The target was a YheE family protein from the Terrabacteria group.

Target sequence: MIQHFNYKPLYANAQLPGWRLQFFYERQRYEAEYEKDGSIKWLTAPPSNEQKVKEMIHELMLFHVYE

Starting antibody Fv, numbered sequentially along each chain: VH: QVQLQQPGTELVNPGASLKMSCKTSGYEIAAFFMHWVKQTPGQGLEWIGAILPLLGHISYSQKFKGKATLTTDTSSSTAYMQLSSLTSEDSAVYYCARSSFRGLAYWGQGTSVTVSS VL: QIVLTQSPSSLAVSVGEKVTLSCKSSQSVLLSKFDLNGLAWYQQKSGRSPKLLLHWGSTRDSGVPDRFTGSGSGTDFTLTISSVKAEDLAVYYCQQHKSTLVTFGGGTKLEIK

Backbone model:
């Protein structure tokens, strides 16, 4: 389960797309950039179950972006 | 494999409440929206609401506020919808569907509810 | 609430014909931060659950034949079936997910002559 999920806009202008993500998953810290097309660029090594983690990230980002 | 299992049929009396289940497997139930959809025979799909347990988020269509209640039991990987004060207008097929980045990609087979007169 | 209006309500066509189905939204379904349209298309055959066909307006879900194409942006969306097959007999629904308050269109029933 993802814990301590944080997202922050990459740009001062919040209308520009792109976010920096930080979270914990299975006791390890991950950091990534979430792009406007939904692609994820890992800044740390990706998790071993990368696709399942990406699916959870997408749900969290869709929820937060809807606001 | 993501699977959503629903009971096939429910026959209920007018005025009663019904709590129907959507048992999940193949994913973490708490991390994804579970949607509920009504389909009256010969009619289209009508969104009831959705629940995202990890964030404590529950949303309802205005029509279903006070009628439907969405819950989850994470320990049994089961989502529930309770319908209250049943009338013949509640006779329909009810689907659970899990969201994905690509829309509602996984659907249960639906529960056919008949409210007897 | 975002209202989706589908047209026509029904149509009948012969195998091999091109079909164009319309979905019009009362408000833009563009998620501007993603530059993606929060609109999906579903196929529902009689007695079955809906099946996701297209997402984000135009992207085919895995396993969906390429004769199904989506187009449009903002408020006006189209599902095109380039050469209809007998197996395409179904009701087709559009659905918006611009927000956590989801809505479906009324559906278009496609019949095969």
């Amino acid at each position: 389960m993802i814990q301590h999920f944080n997202y922050k806009p990459l740009y001062a202008n919040a209308q520009l797309p792109g976010w920096r993500l930080q979270f914990f998953y299975e006791r390890q810290r991950y950091e990534a950039e979430y792009e406007k097309d939904g692609s994820i660029k890992w800044l740390t090594a990706p998790p071993s179950n990368e696709q399942k983690v990406k699916e959870m990230i997408h749900e969290l980002m869709l929820f937060h972006v809807y606001e | 494999q993501v699977q959503l299992q629903q009971p096939g049929t429910e026959l209920v009396n007018p005025g009663a409440s019904l709590k129907m289940s959507c048992k999940t497997s193949g994913y973490e139930i708490a991390a994804f929206f579970m949607h509920w959809v009504k389909q009256t025979p010969g009619q289209g799909l009508e969104w009831i609401g959705a629940i995202l347990p990890l964030l404590g988020h529950i949303s309802y269509s205005q029509k279903f506020k006070g009628k439907a209640t969405l819950t989850t039991d994470t320990s049994s990987s089961t989502a529930y919808m309770q319908l209250s004060s049943l009338t013949s207008e509640d006779s329909a097929v009810y689907y659970c569907a899990r969201s994905s980045f690509r829309g509602l990609a996984y659907w249960g087979q639906g529960t056919s509810v008949t409210v007897s007169s | 609430q975002i209202v989706l209006t589908q047209s026509p309500s029904s149509l009948a066509v012969s195998v091999g014909e091109k079909v164009t189905l319309s979905c019009k939204s009362s408000q833009s379904v563009l998620l501007s931060k993603f530059d993606l349209n929060g609109l999906a298309w579903y196929q529902q055959k009689s007695g079955r659950s809906p099946k996701l066909l297209l997402h984000w307006g135009s992207t085919r879900d895995s396993g969906v034949p390429d004769r199904f194409t989506g187009s449009g942006s903002g408020t006006d969306f189209t599902l095109t079936i380039s050469s209809v097959k007998a197996e395409d007999l179904a009701v087709y629904y559009c659905q918006q997910h611009k927000s956590t308050l989801v809505t479906f269109g009324g559906g278009t029933k496609l019949e095969i002559k």

Nothing here was measured: all structures and binding effects are computational predictions.

Round 1 paired heavy-chain S99L with light-chain K33P, which would probably compromise binding relative to the starting template. Heavy-chain Ser99, in CDR-H3, had hydrogen-bonded to the target's Glu59, something leucine's side chain cannot do. Light-chain Lys33, in CDR-L1, had only grazed target Ala14, Pro17, Lys36 and Val65, but proline could have constrained its loop. The variant could not be placed reliably, and either mutation may have been responsible.

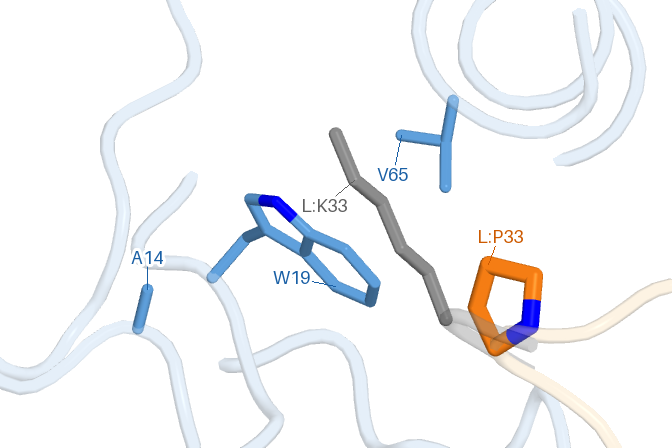
Light-chain K33P near target Ala14, Trp19 and Val65, with the old side chain in gray, the new one in orange and target residues in blue. Here and below, any dashes link polar atoms that lie close in one sampled model; the text counts only contacts that most of the models share.

Round 2 combined heavy-chain L54P and S100Y, and was predicted to underperform the template by a wide margin. Leu54, in CDR-H2, had rested against the target's Met1 and Leu60, while Ser100, in CDR-H3, had brushed target Glu59. No dependable binding mode emerged. Proline may have cost hydrophobic contact, or tyrosine may have crowded a spot suited to a small residue.

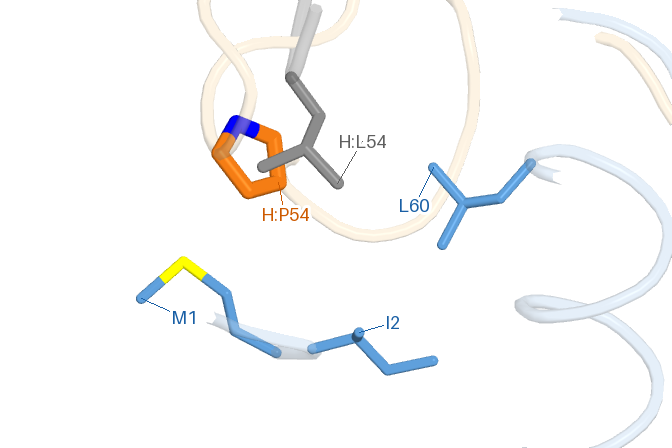
Heavy-chain L54P with target Met1, Ile2 and Leu60.

In round 3, the heavy-chain F32R variant's engagement with the target likely faded sharply. Phe32, in CDR-H1, had lain across Glu55, Met56 and Glu59 on a target helix. Arginine might seem a natural partner for the glutamates, yet the modelled complex became uncertain. The site apparently valued a flat, nonpolar ring against the methionine and the glutamates' carbon stems more than a complementary charge.

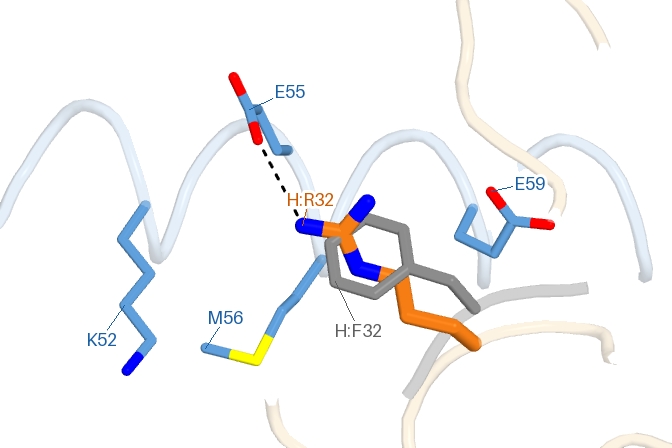
Heavy-chain F32R with target Lys52, Glu55, Met56 and Glu59.

If heavy-chain F32D and F101W were made together, as in round 4, binding would probably be severely compromised. Aspartate replaced the Phe32 ring with a negative charge beside the target's Glu55 and Glu59, inviting repulsion. Tryptophan added bulk in CDR-H3, where Phe101 had met target His58 and Leu62. Neither new residue could be located with confidence. Losing Phe32 could have been enough, so the round said little about tryptophan.

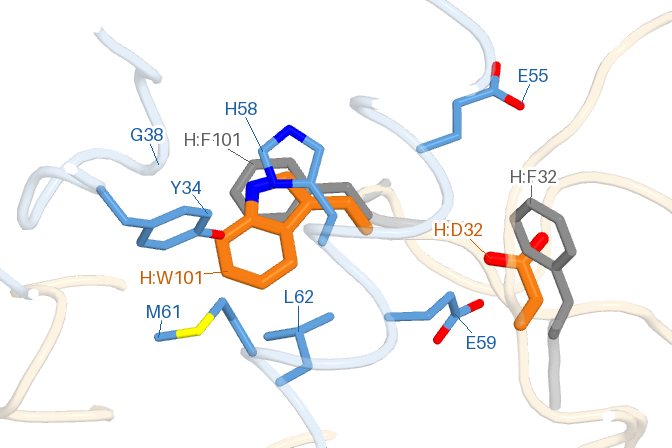
Heavy-chain F101W and F32D laid onto the template's pose, with target residues including Glu55, His58, Glu59 and Leu62.

Round 5 tested light-chain T100I, which roughly matched the template in predicted binding. Thr100, in CDR-L3, had just reached the target's Phe63, whereas the more hydrophobic isoleucine settled against both Phe63 and Tyr66. Light-chain Ser32 also gained backbone and side-chain hydrogen bonds to target Glu67, and light-chain Lys98 came to rest against that residue. The added contacts did not explain the flat result, and the mutation was not kept.

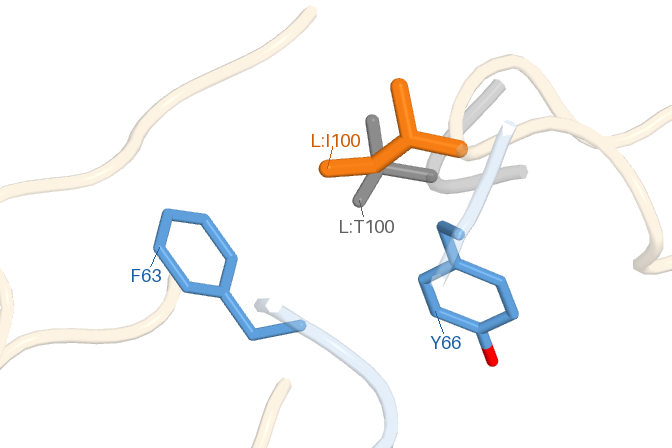
Light-chain T100I with target Phe63 and Tyr66.

In round 6, the heavy-chain S99R variant's engagement likely intensified. Where serine had offered a hydrogen bond to the target's Glu59, arginine formed a salt bridge with it and also leaned on target Leu62. A charged tip on a long carbon stem plausibly suited this stretch of helix, where acidic and hydrophobic side chains sit together. Unlike position 32, this position could take a positive charge without giving up an aromatic ring. The variant became the template.

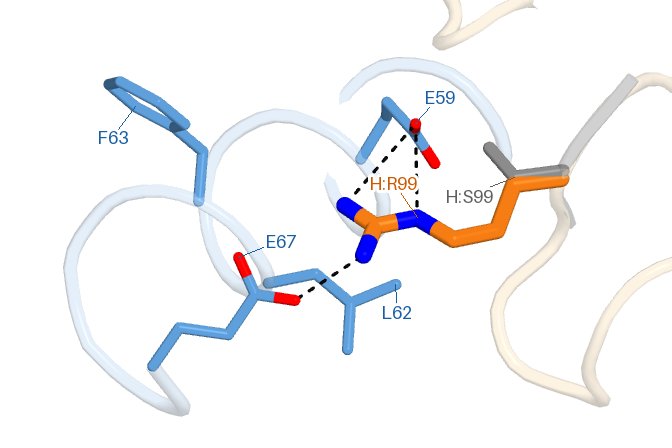
Heavy-chain S99R with target Glu59, Leu62, Phe63 and Glu67.

Making heavy-chain A31S and R99I in round 7 would probably leave binding much weaker than the new template's. Ala31, in CDR-H1, had touched the target's Met56, and serine put a polar hydroxyl at that nonpolar contact. Isoleucine could not maintain Arg99's salt bridge to target Glu59. The variant had no trustworthy placement. As in round 1, a purely hydrophobic residue at heavy-chain 99 accompanied a setback, though neither round isolated it.

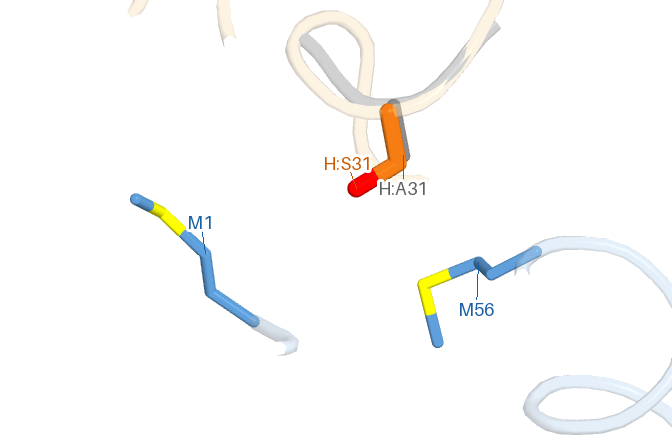
Heavy-chain A31S with target Met1 and Met56.

Round 8 brought together heavy-chain F33L and light-chain F34W, and fell far below the template in the prediction. Heavy-chain Phe33, in CDR-H1, had contacted the target's Glu59 and Phe63, with a backbone hydrogen bond to Glu59. Light-chain Phe34, in CDR-L1, had nestled among target Pro17, Trp19, Lys36, Val65 and Tyr66. The variant's position on the target was unresolved. Both rings may have fitted closely, leaving leucine too small for one site or tryptophan too large for the other.

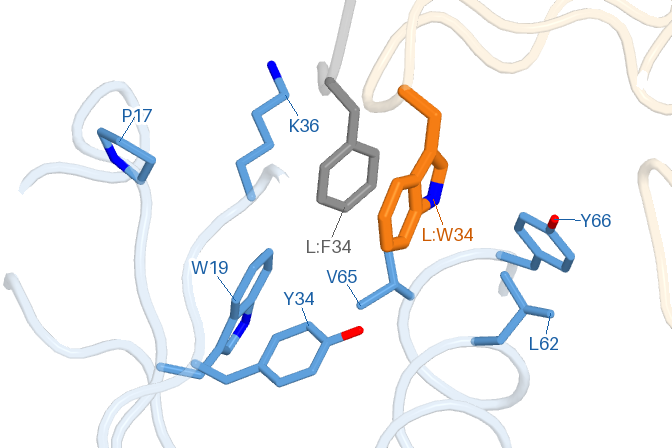
Light-chain F34W with target residues including Pro17, Trp19, Lys36, Val65 and Tyr66.

In round 9, the heavy-chain L52F variant's engagement likely grew much stronger. Leu52, in CDR-H2, had reached only the target's Phe63. Phenylalanine kept that contact and extended to target Glu59 and Leu60, while heavy-chain Leu54 regained a contact with Leu60 seen in the starting design. The broader ring seemed to fill space along the helix that leucine had left open, and it gave target Phe63 an aromatic neighbor. L52F joined S99R in the template.

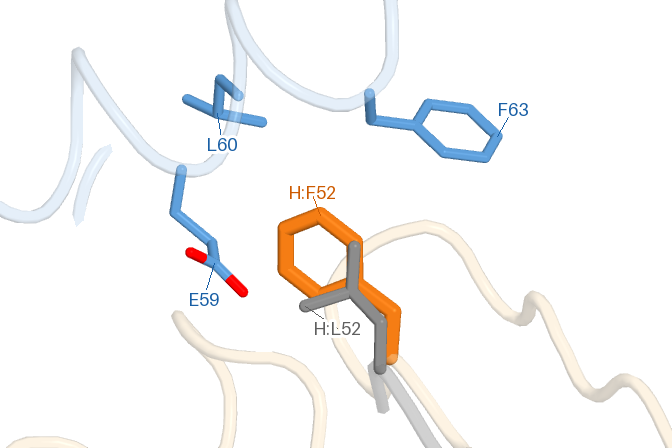
Heavy-chain L52F with target Glu59, Leu60 and Phe63.

With light-chain S99N, the mutation in round 10, binding would probably be about the same. Neither serine nor asparagine at this CDR-L3 position held a lasting contact with the target. Exchanging small polar residues outside the contact surface presumably offered little to gain or lose, and the template kept its serine.

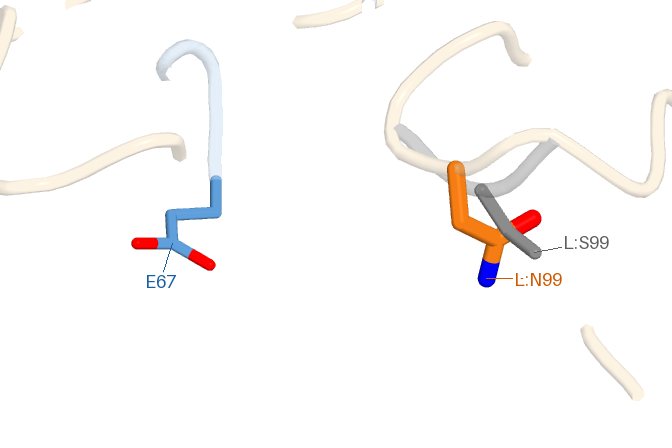
Light-chain S99N with target Glu67.

Round 11 introduced heavy-chain F101Y and light-chain H97R, a set predicted to outperform the template. Phe101 had contacted the target's His58, Leu62 and Tyr66; tyrosine retained His58 and Tyr66 but let go of Leu62. Light-chain His97, in CDR-L3, had by now no persistent target contact, and arginine just reached Leu62. Tyrosine preserved the ring while adding a hydroxyl, but no new hydrogen bond appeared. The contacts did not account for the gain, and neither mutation could be credited alone. Both were carried forward.

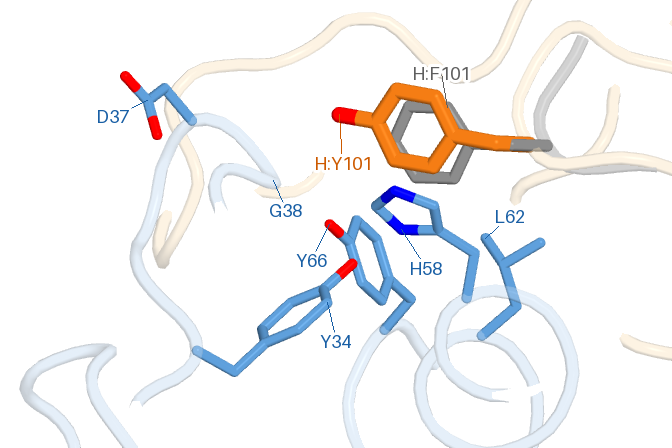
Heavy-chain F101Y with target residues including Asp37, His58, Leu62 and Tyr66.

In round 12, engagement by the variant with heavy-chain F52V and light-chain K33Y likely dropped steeply. Valine was too short to be expected to cover the target's Glu59, Leu60 and Phe63 as Phe52 had. Lys33 now lay along target Gln15, Pro17 and Trp19, and tyrosine replaced its flexible chain with a rigid ring. No convincing complex was obtained. Shrinking position 52 was a plausible cause given round 9, although the tyrosine may have contributed.

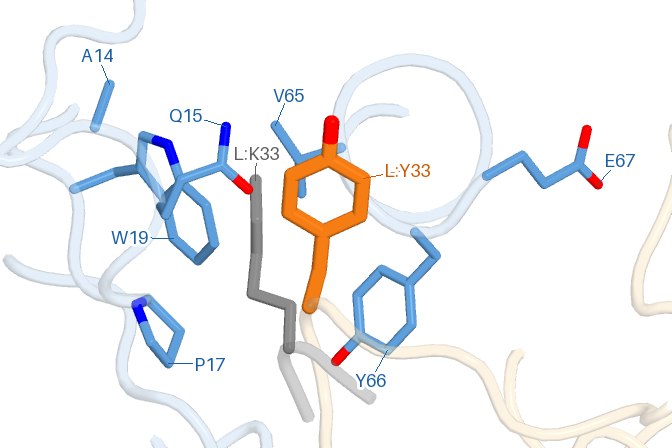
Light-chain K33Y laid onto the template's pose, with target residues including Gln15, Pro17 and Trp19.

Were heavy-chain L55F and light-chain F34L made, as in round 13, binding would probably suffer greatly. In CDR-H2, Phe55 kept leucine's contacts with the target's Leu60 and Phe63 and added His64. Light-chain Leu34, however, held only target Tyr66, giving up Pro17, Trp19, Lys36 and Val65.

The rest of the interface shifted too. Heavy-chain Phe52 lost target Leu60, and heavy-chain Tyr101 lost target Tyr66, which light-chain Lys33 now touched. Heavy-chain Arg99 no longer lay snugly against target Glu59, though it gained a salt bridge to target Glu67. The vacated site around light-chain 34 was the most visible loss, but the larger ring at heavy-chain 55 could also have displaced the helix.

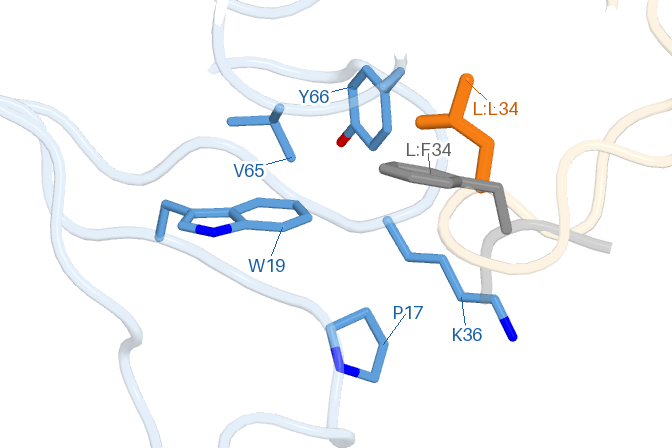
Light-chain F34L with target Pro17, Trp19, Lys36, Val65 and Tyr66.

Round 14 tried light-chain S99R, whose predicted standing was about level with the template. Serine had been just within reach of the target's Glu67, but arginine formed no stable contact despite its opposite charge. Heavy-chain Tyr101 picked up target Gly38, with no evident benefit. As in round 10, this position appeared too peripheral to matter, and the mutation was left out.

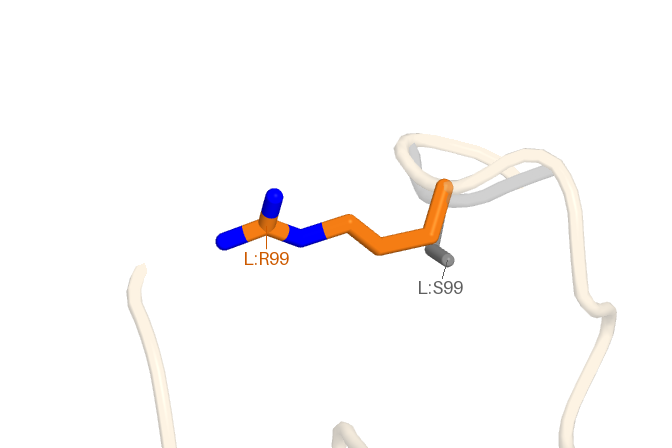
Light-chain S99R, with no target residue close enough to be drawn.

In round 15, the heavy-chain S100P variant's engagement likely faded. Serine had lightly touched the target's Glu59 and Leu62, and proline grazed only Glu59. The larger changes were indirect: neighboring Arg99 lost both its salt bridge and its close fit with target Glu59, and heavy-chain Phe52 lost target Phe63. New contacts from heavy-chain Glu28 to target Met56 and from light-chain Arg97 to target Leu62 did not compensate. Proline's restricted backbone probably bent CDR-H3 away from the shape that presented the arginine.

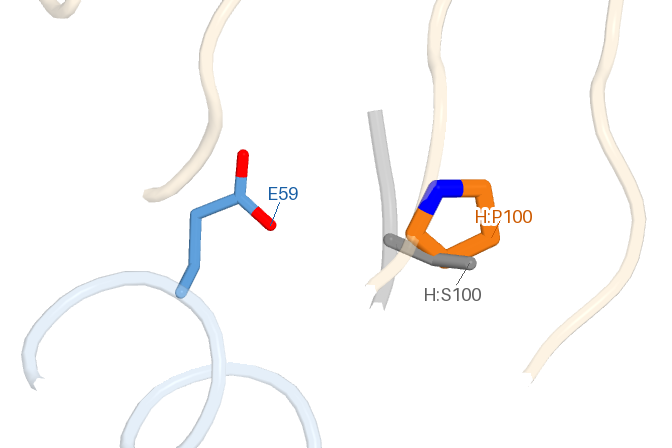
Heavy-chain S100P with target Glu59.

Round 16 applied heavy-chain F32R to the current template, where it would again probably impair binding badly. Phe32 had still covered the target's Glu55, Met56 and Glu59, and with arginine there the binding mode could not be established. The gains made elsewhere since round 3 had evidently not made this ring dispensable.

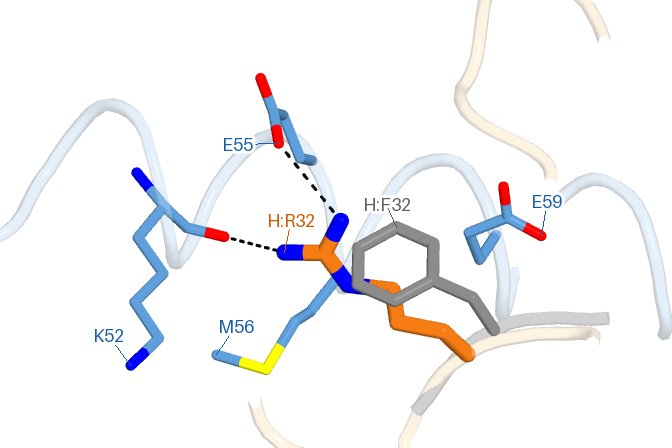
Heavy-chain F32R with target Lys52, Glu55, Met56 and Glu59.

Round 17 examined heavy-chain F32A, which was predicted to trail the template by a long way. Alanine removed the ring from the target's Glu55, Met56 and Glu59 without introducing charge or bulk, and still no credible placement was found. This suggested that the losses with arginine and aspartate reflected the missing phenylalanine, at least in part. The template stayed as it was.

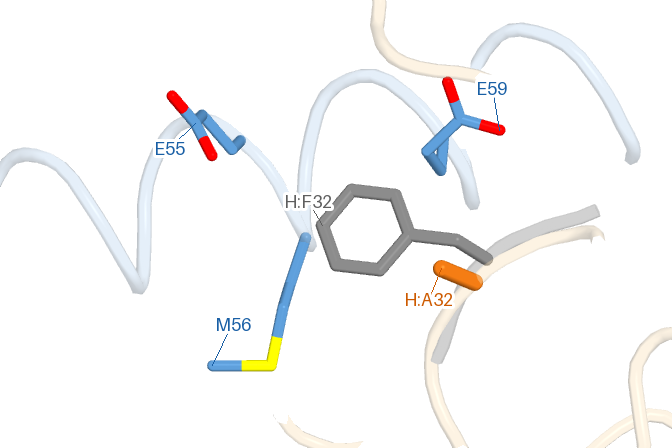
Heavy-chain F32A with target Glu55, Met56 and Glu59.

The best design was the template from round 11, carrying heavy-chain L52F, S99R and F101Y and light-chain H97R. Its interface was modelled with confidence, and it was predicted to bind far better than the starting design.

Final sequence: VH: QVQLQQPGTELVNPGASLKMSCKTSGYEIAAFFMHWVKQTPGQGLEWIGAIFPLLGHISYSQKFKGKATLTTDTSSSTAYMQLSSLTSEDSAVYYCARRSYRGLAYWGQGTSVTVSS VL: QIVLTQSPSSLAVSVGEKVTLSCKSSQSVLLSKFDLNGLAWYQQKSGRSPKLLLHWGSTRDSGVPDRFTGSGSGTDFTLTISSVKAEDLAVYYCQQRKSTLVTFGGGTKLEIK

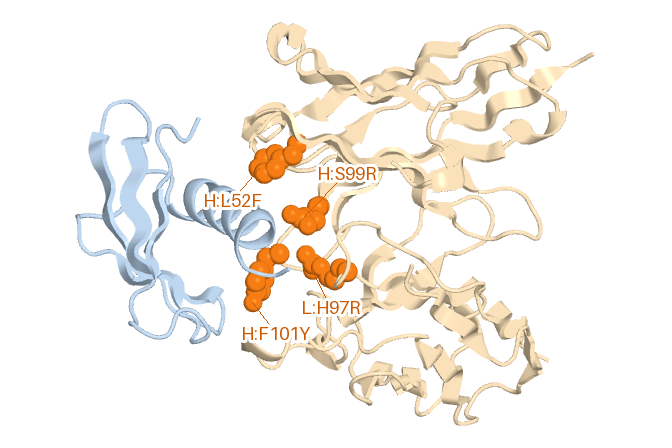
The whole final complex, with the target in pale blue, the binder in pale orange and side chains that differ from the start as orange spheres.

Overall, the predictions favored aromatic cover for the target helix around Glu55 to Phe63, together with a well-placed positive charge. The clearest preferences were all in the heavy chain: Phe32 over target Glu55, Met56 and Glu59, Phe52 over target Glu59, Leu60 and Phe63, and Arg99 paired with target Glu59. Around them, heavy-chain Phe33, Leu55 and His57 surrounded target Phe63, Ala31 met target Met56, and Glu28, Ala30 and Leu54 held target Met1. Heavy-chain Tyr101, against target His58 and Tyr66, was favored in combination with light-chain Arg97.

On the light chain, the predictions supported keeping Phe34 in the patch around target Trp19, Val65 and Tyr66, with Lys33 beside it, although both were changed only in paired mutations. Light-chain Leu31 and Trp56 also bordered target Tyr66, while mutations at light-chain 99 and 100 made little difference. The predictions argued against charged or small residues at heavy-chain 32 and proline at heavy-chain 100. Less certainly, they also disfavored purely hydrophobic residues at heavy-chain 99, valine at heavy-chain 52 and resizing the ring at light-chain 34.